Side-chain substitutions in a nanobody against an anti-sigma factor antagonist

The target is an anti-sigma factor antagonist from Solirubrobacterales: MSSLARIVVEQHGAFPVVAIEGEVDASNATEISRSIDAALSNHSIALVVDLTETGYLDSAGINLLFALGARLRDRQQRLLLVVDPASPVARIVAISGLAVAERTEETRAAALEQAHAGL

The starting binder is a nanobody, numbered sequentially along its chain: QVQLQESGGGLVQAGGSLRLSCAASAALSSFELVGWYRQAPGKERAAAAAAIKGGATYAADSVKGRFTISRDNAKNTVYLQMNSLKPEDTAVYYCAALRSLASDTIYWGQGTQVTVSS

Folding the sequences together gives this model.
């Protein structure tokens, strides 16, 4: 069973938003990464990854997000994360160092505001 | 029960280097995260560097480029190479490990003092 999570994409001009819904681990991290990459274009300025509905991340999920941030920086695009402080993954994002490595906001609205402001 | 034992701390002149070691009583592959945290006098404990199972490493902005975390799986030992040390790096350095990123349980070592003199 490879469908522990799925992505939901919303386009906001040059600022696509990808919500990861469910659980990300080694069994699906590669598939999730490909789905996120498919939502990007060379015209994107920043990608917002919304973890509000993400129930679980292990080391594979965290490594996916680090690698995504690195790929985006190589293309001069930004990664912003949405992490609800009440969510089960908030502590994981903090303790892994991901919240320091990437711009993190508490809501999708705040992340989009920051993405626009960084123009 | 996991035990972590730090060593390698001490007094060093600014600009110098130290290498901290953390010996774990369990295989390093059993942890999703191993890392080094530090607590300066009067401050909260804060992450300095961490290694995520599967390859990612991170270093806090204040030490990026100067501190490098590494592992020796054969010896069950995590290292922190600290170069270009500054007085503000003075702190007690703690090794930490998590079996699962979702777990509330963090295994901590006892800490090793690093003092950087000007």
């Amino acid at each position: 069973m490879s469908s522990l999570a799925r992505i939901v994409v919303e386009q906001h001009g040059a600022f696509p938003v990808v919500a990861i819904e469910g659980e990300v681990d080694a069994s699906n991290a590669t598939e999730i990464s490909r789905s996120i990459d498919a939502a990007l274009s060379n015209h994107s300025i920043a990608l917002v990854v919304d973890l509000t509905e993400t129930g679980y991340l292990d080391s594979a999920g965290i490594n996916l997000l680090f690698a995504l941030g690195a790929r985006l920086r190589d293309r001069q695009q930004r990664l912003l994360l949405v992490v609800d402080p009440a969510s089960p993954v908030a502590r994981i994002v903090a303790i892994s160092g991901l919240a320091v490595a990437e711009r993190t906001e508490e809501t999708r609205a705040a992340a989009l505001e920051q993405a626009h402001a960084g123009l | 029960q996991v035990q972590l034992q730090e060593s390698g701390g001490g007094l060093v002149q600014a600009g110098g280097s130290l290498r901290l070691s953390c010996a774990a009583s369990a295989a390093l592959s059993s942890f999703e995260l191993v890392g080094w945290y530090r607590q300066a006098p009067g401050k909260e404990r804060a992450a300095a560097a961490a290694a995520i199972k599967g390859g990612a490493t991170y270093a806090a902005d204040s030490v990026k480029g100067r501190f490098t975390i590494s592992r020796d799986n054969a010896k069950n030992t995590v290292y922190l190479q600290m170069n270009s040390l500054k007085p503000e790096d003075t702190a007690v350095y703690y090794c930490a490990a998590l079996r699962s990123l979702a777990s509330d349980t963090i295994y901590w070592g006892q800490g090793t003092q690093v003092t950087v003199s000007s």

All structures and outcomes described here come from computation, not laboratory measurement.

The first step puts glutamate in place of Asp104 in the binder's CDR3, and the modelled interaction stays about the same. Both side chains only graze the target's Arg91, so the extra length seems to offer little. The starting design remains the template, the best design so far and the basis for the next substitution.

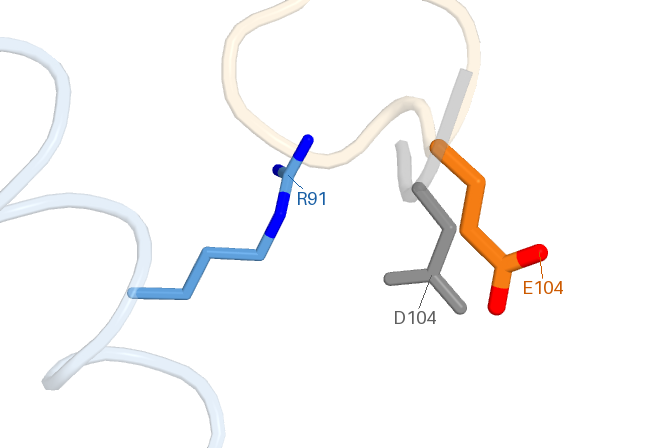
Glutamate in place of binder Asp104 near target Arg91, with the old side chain gray, the new one orange and target residues blue. The close-ups each come from a single predicted structure, whose polar contacts are dashed; some don't hold up in repeat predictions, and the text doesn't count them.

Serine in place of Leu98, also in CDR3, weakens the modelled interaction. Leucine rests against the target's Ile95, a hydrophobic contact that a small polar side chain probably cannot supply. The variant has no reliably predicted pose to confirm this.

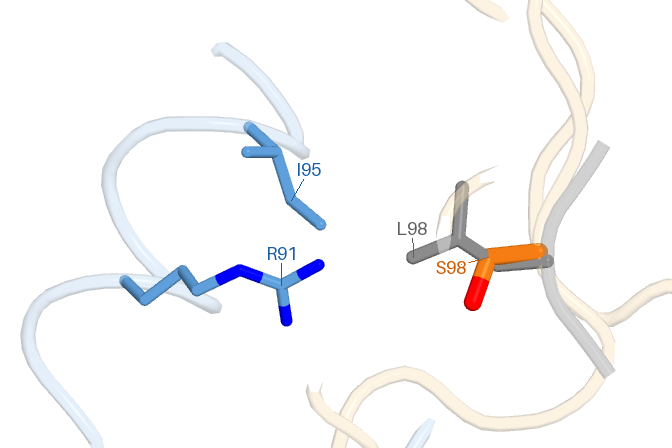
Serine in place of binder Leu98, with target Arg91 and Ile95.

With asparagine in place of Glu32 in CDR1, the modelled interaction gets weaker. Glutamate lies close to the like charge of the target's Asp58, but it also hydrogen bonds to the side chain and backbone of neighbouring Ser59. The variant's placement is uncertain, though the shorter, neutral asparagine may lose more in hydrogen bonding than it saves in repulsion.

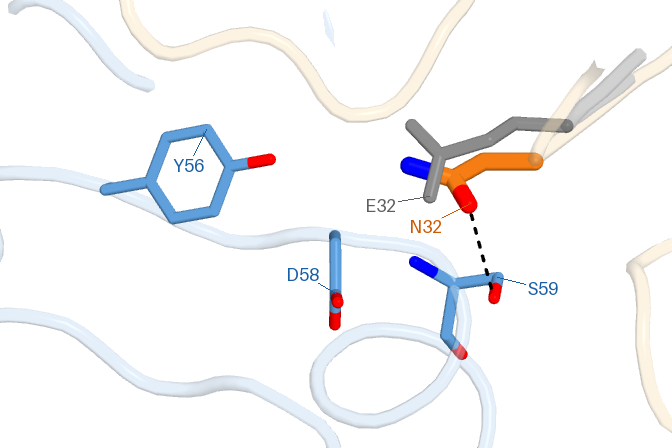
Asparagine in place of binder Glu32, with target Tyr56, Asp58 and Ser59.

Tyrosine in place of Ile52 in CDR2 gives a weaker modelled interaction. Isoleucine nestles against the target's Ser59, Ile62 and Ser96, all in helices. An aromatic ring may be too bulky there, although the variant cannot be positioned with confidence.

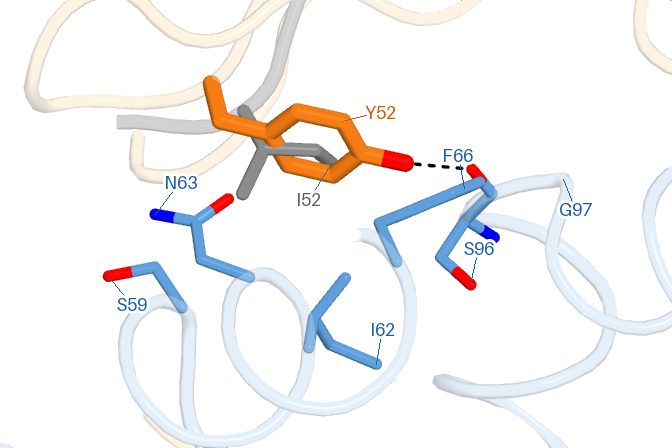
Tyrosine in place of binder Ile52, with target residues including Ser59, Ile62 and Ser96.

Next comes serine in place of Leu33 in CDR1, and the modelled interaction weakens. Leucine lies against the target's Ser96, and shortening it plausibly leaves a gap. No dependable structure shows what the serine does instead.

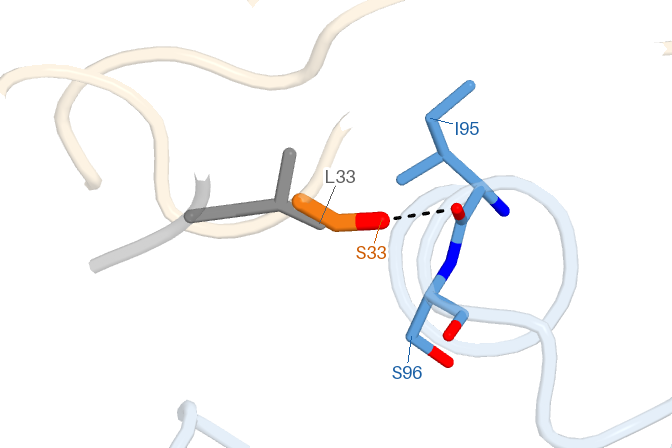
Serine in place of binder Leu33, with target Ile95 and Ser96.

Glutamine in place of the binder's Ile52 makes the modelled interaction weaker. The pose is again unresolved, but glutamine's polar amide seems a poor partner for the target's Ile62. Together with the tyrosine result, this suggests that the position needs a side chain both compact and hydrophobic.

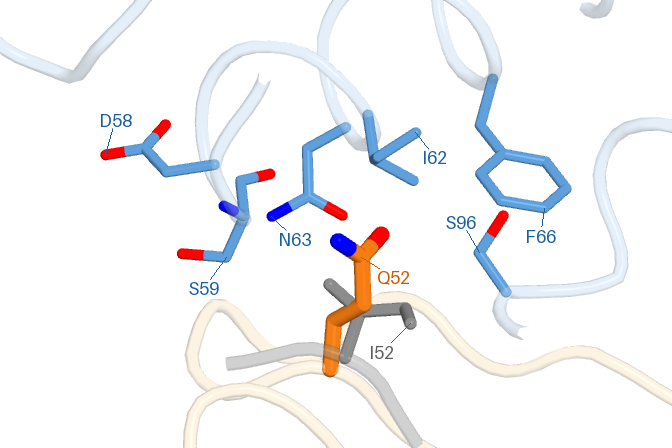
Glutamine in place of binder Ile52, overlaid on the template's pose, with target residues including Ser59, Ile62 and Ser96.

Proline in place of the binder's Asp104 leaves the modelled interaction essentially unchanged. Its backbone hydrogen bonds to target Arg91, while binder Tyr37 and Leu101 gain contact with target Ile95 and Ser59, respectively. In CDR2, however, Ile52 loses touch with target Ile62 and Ser96, and Ala56 loses its backbone hydrogen bond to target Asn63. Gains and losses appear to cancel, and the starting design is still the template.

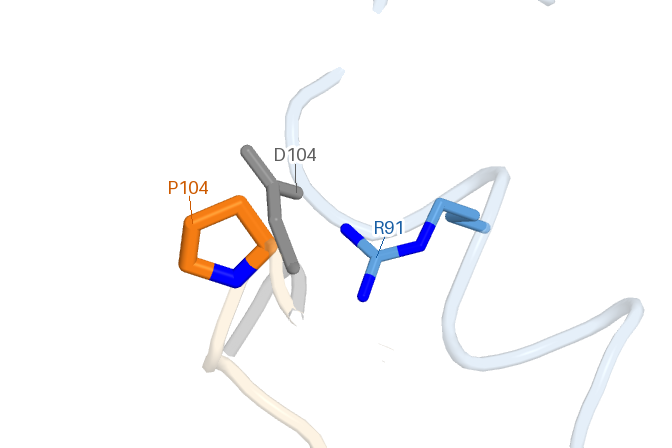
Proline in place of binder Asp104, with target Arg91.

With serine in place of Tyr58 in CDR2, the modelled interaction gets stronger. Tyrosine lies against the target's Gly97 and Val100, whereas serine meets its Phe66 and hydrogen bonds to the backbone of its Ser96. Binder Ala60 now touches target Val100, binder Asp61 forms a backbone-to-backbone hydrogen bond with that valine, and binder Tyr37 reaches target Ile95. Meanwhile, binder Glu32 draws away from target Asp58 and loses its bond to the backbone of target Ser59. Removing the ring seems to let this side of the nanobody settle closer. This variant becomes the template.

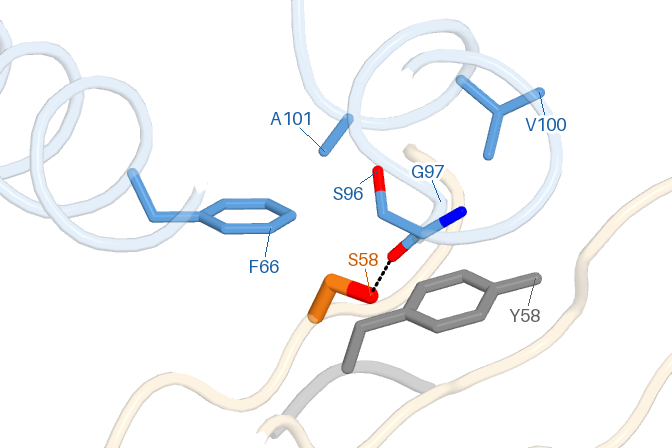
Serine in place of binder Tyr58, with target residues including Phe66, Ser96, Gly97 and Val100.

On the new template, glutamate in place of Asp104 makes no appreciable difference to the modelled interaction. The aspartate has no consistent partner here, and glutamate merely brushes the target's Arg91. Opposite charges can be neighbours without forming a useful salt bridge.

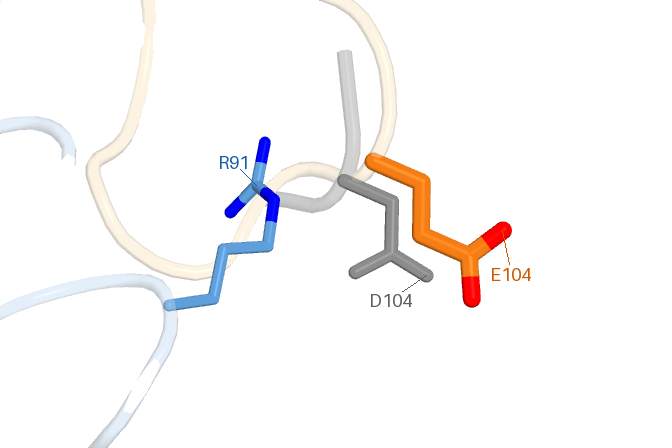
Glutamate in place of binder Asp104, beside target Arg91.

Threonine in place of the binder's Asp104 keeps the modelled interaction about level. It too only skims the target's Arg91. Since the negative charge can go without evident cost, it probably contributes little.

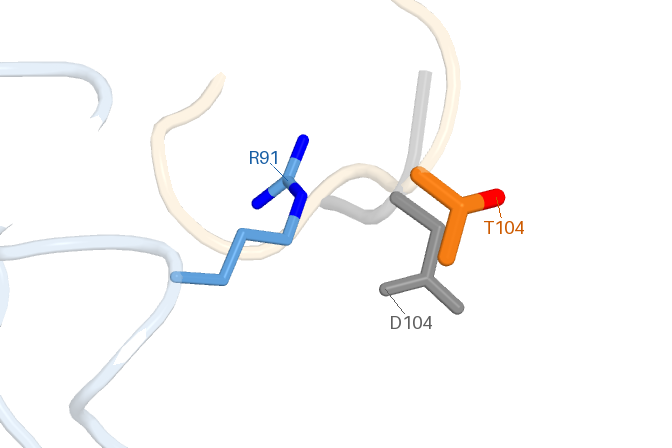
Threonine in place of binder Asp104, with target Arg91.

When histidine stands in place of the binder's Glu32, the modelled interaction becomes far weaker. In this template glutamate still hydrogen bonds to the target's Ser59. A rigid ring may be unable to reproduce that geometry, but the variant's structure is too uncertain to tell.

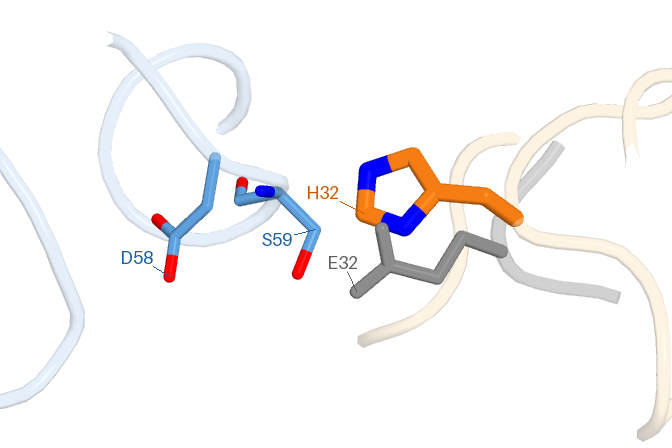
Histidine in place of binder Glu32, with target Asp58 and Ser59.

Tyrosine in place of Ile106 in CDR3 makes the modelled interaction far stronger. Isoleucine sits against the target's Ile95, while tyrosine only lightly touches that residue and Arg91. Binder Glu32 regains its bond to the backbone of target Ser59, moving near target Asp58 again, and binder Ser58 picks up target Gly97. Against this, binder Leu33 leaves target Ser96, and binder Tyr37 loses its packing and hydrogen bond with target Ile95. These contacts do not explain so large a gain. Tyr106 joins Ser58 in the template.

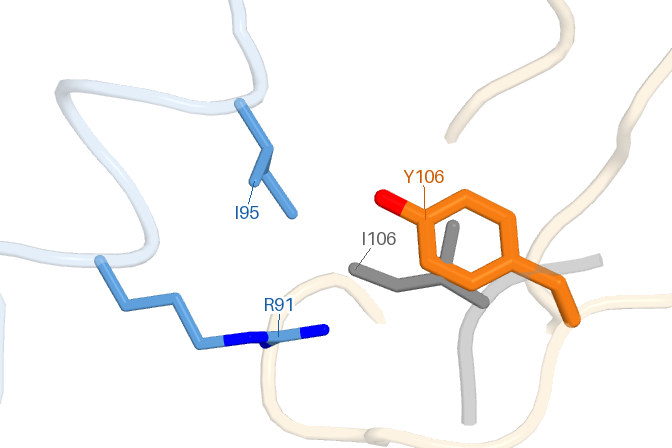
Tyrosine in place of binder Ile106, with target Arg91 and Ile95.

The next step restores tyrosine in place of the binder's Ser58, and the modelled interaction gets weaker. The ring contacts the target's Ser96 and Gly97 but lacks serine's hydrogen bond to the Ser96 backbone. Serine is thus favored in both backgrounds tested, plausibly for its small size and that bond.

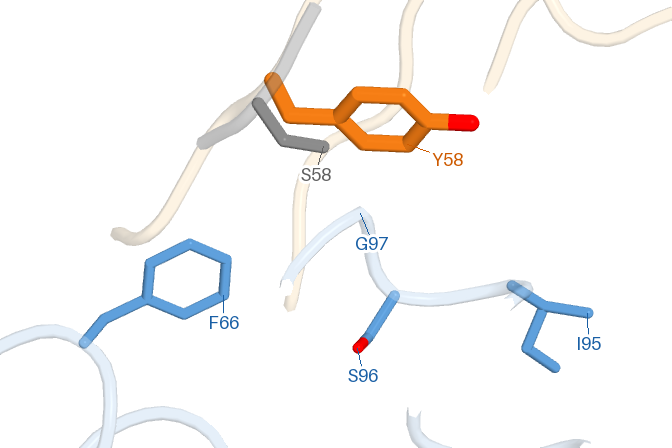
Tyrosine in place of binder Ser58, with target Phe66, Ile95, Ser96 and Gly97.

Tryptophan in place of Ala102 in CDR3 strengthens the modelled interaction. Alanine scarcely reaches the target's Tyr56, Arg91 and Ile92. Tryptophan spreads across target Tyr56, Pro88, Val89 and Ile92 and hydrogen bonds to the backbone of target Leu57. A broad ring with an NH donor appears well matched to this largely hydrophobic patch, even though binder Leu101 loses contact with target Ile62. Trp102 is carried into the template.

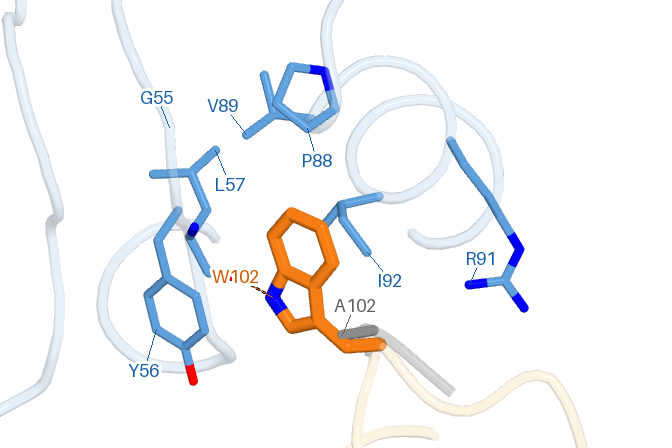
Tryptophan in place of binder Ala102, with target residues including Tyr56, Leu57, Pro88, Val89 and Ile92.

Glutamine in place of the binder's Leu33 yields a weaker modelled interaction. Leucine now leans on the target's Ile95, and glutamine trades that packing for a hydrogen bond to the same residue's backbone. The bond probably fails to repay the lost hydrophobic contact and the cost of stripping water from an amide.

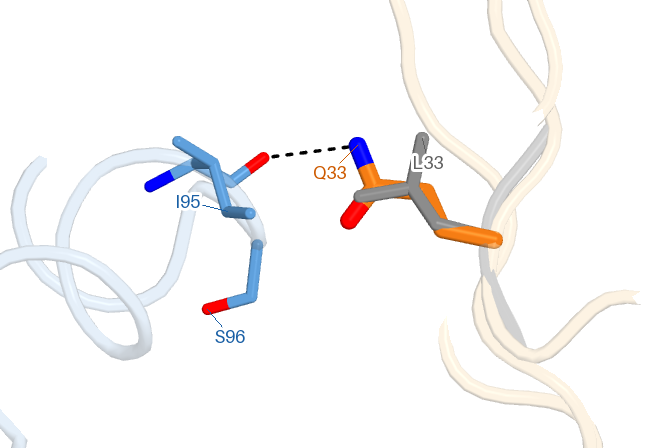
Glutamine in place of binder Leu33, with target Ile95 and Ser96.

With glycine in place of the binder's Tyr106, the modelled interaction weakens. The faint contacts with target Arg91 and Ile95 give way to no lasting contact at all. Tyrosine may also help hold CDR3 in shape, which flexible glycine would do poorly.

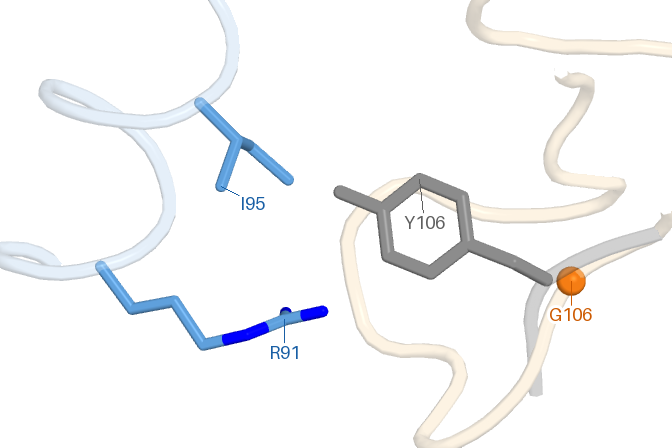
Glycine in place of binder Tyr106, with target Arg91 and Ile95.

Methionine in place of Ala56 in CDR2 leaves the modelled interaction much weaker. Alanine fits against the target's Phe66 while its backbone hydrogen bonds to target Asn63. Methionine touches both residues, but the bond is gone, suggesting that the longer side chain pushes the loop out of position.

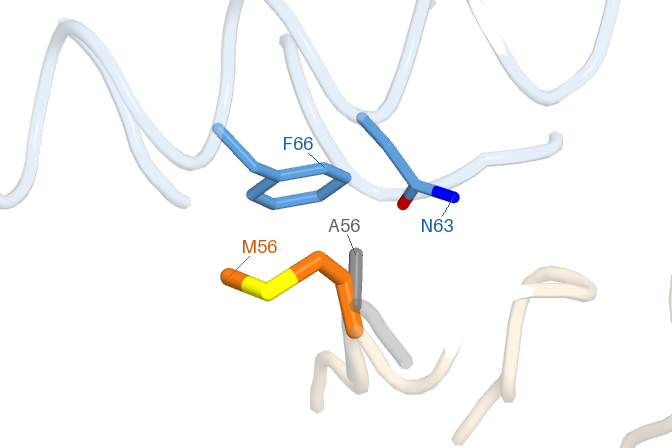
Methionine in place of binder Ala56, with target Asn63 and Phe66.

Putting tyrosine in place of Leu101 in CDR3 weakens the modelled interaction. Tyrosine keeps leucine's contacts with target Asp58, Arg91 and Ile92, adds packing against target Ser59 and Ile95, and hydrogen bonds to that serine. Yet binder Glu32 stops packing against Ser59, though its backbone gains a bond there, and binder Leu33 loses Ile95. The ring may be winning its contacts by displacing useful neighbours.

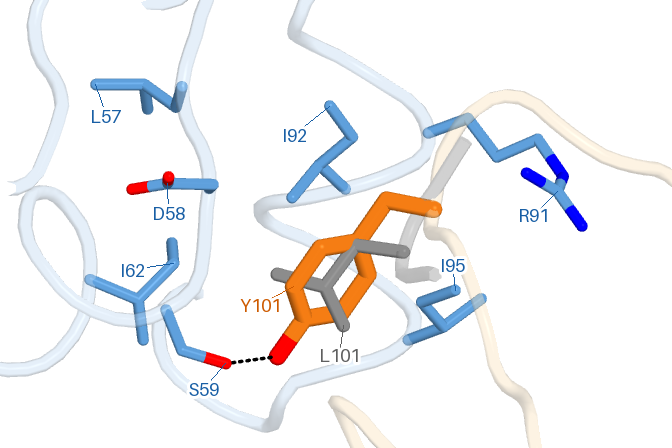
Tyrosine in place of binder Leu101, with target residues including Asp58, Ser59, Arg91, Ile92 and Ile95.

With asparagine in place of the binder's Tyr106, the modelled interaction gets weaker. Asparagine does not maintain even tyrosine's light touch on target Arg91 and Ile95. Since isoleucine and glycine also fall short, the large ring may be what matters, though the contacts do not show why.

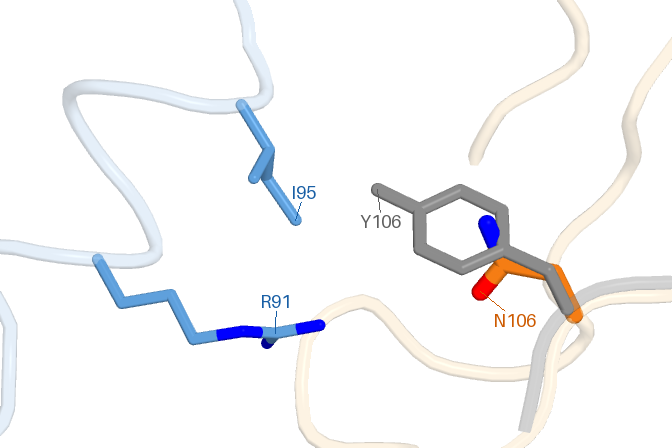
Asparagine in place of binder Tyr106, with target Arg91 and Ile95.

The best design overall carries serine in place of Tyr58, tryptophan in place of Ala102 and tyrosine in place of Ile106. Its modelled interaction is far stronger than the starting nanobody's, and its interface is predicted with confidence.

Its sequence is: QVQLQESGGGLVQAGGSLRLSCAASAALSSFELVGWYRQAPGKERAAAAAAIKGGATSAADSVKGRFTISRDNAKNTVYLQMNSLKPEDTAVYYCAALRSLWSDTYYWGQGTQVTVSS

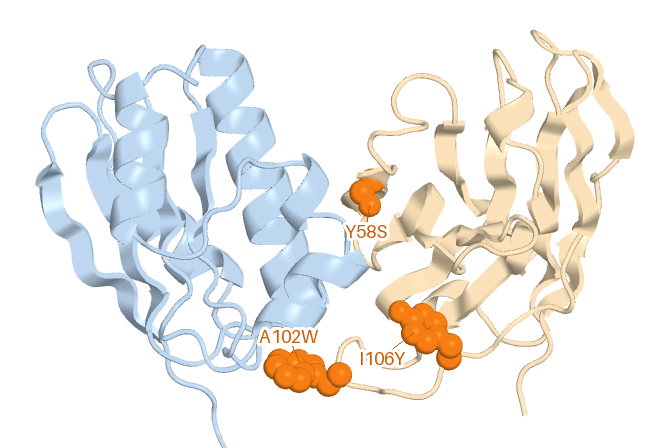
The whole final complex, with the target pale blue, the binder pale orange and the substituted Ser58, Trp102 and Tyr106 side chains as orange spheres.

Against this target, the predictions favor hydrophobic packing supported by hydrogen bonds, many involving backbone atoms. In CDR3, they favor a large aromatic at 102 to cover target Tyr56, Pro88, Val89 and Ile92, and leucine at 101, whose backbone joins that of binder Ser103 in bonding to target Arg91. Tyrosine is preferred at 106 despite its sparse contacts. Leucine does better than serine at 98 in the starting design, while 104 is indifferent to the substitutions tried.

In CDR2, the predictions favor compact, hydrophobic Ile52 against target Ser59, Ile62 and Ser96. They also favor small residues at 56 and 58, apparently so that hydrogen bonds can form with target Asn63 and the backbone of target Ser96. In CDR1, they favor Glu32 bonding to target Ser59, despite the nearby like charge, and Leu33 against target Ile95. The changes to avoid in the binder are polar replacements at 33, 52 and 98, asparagine or histidine at 32, and extra bulk at 52, 56, 58 and 101.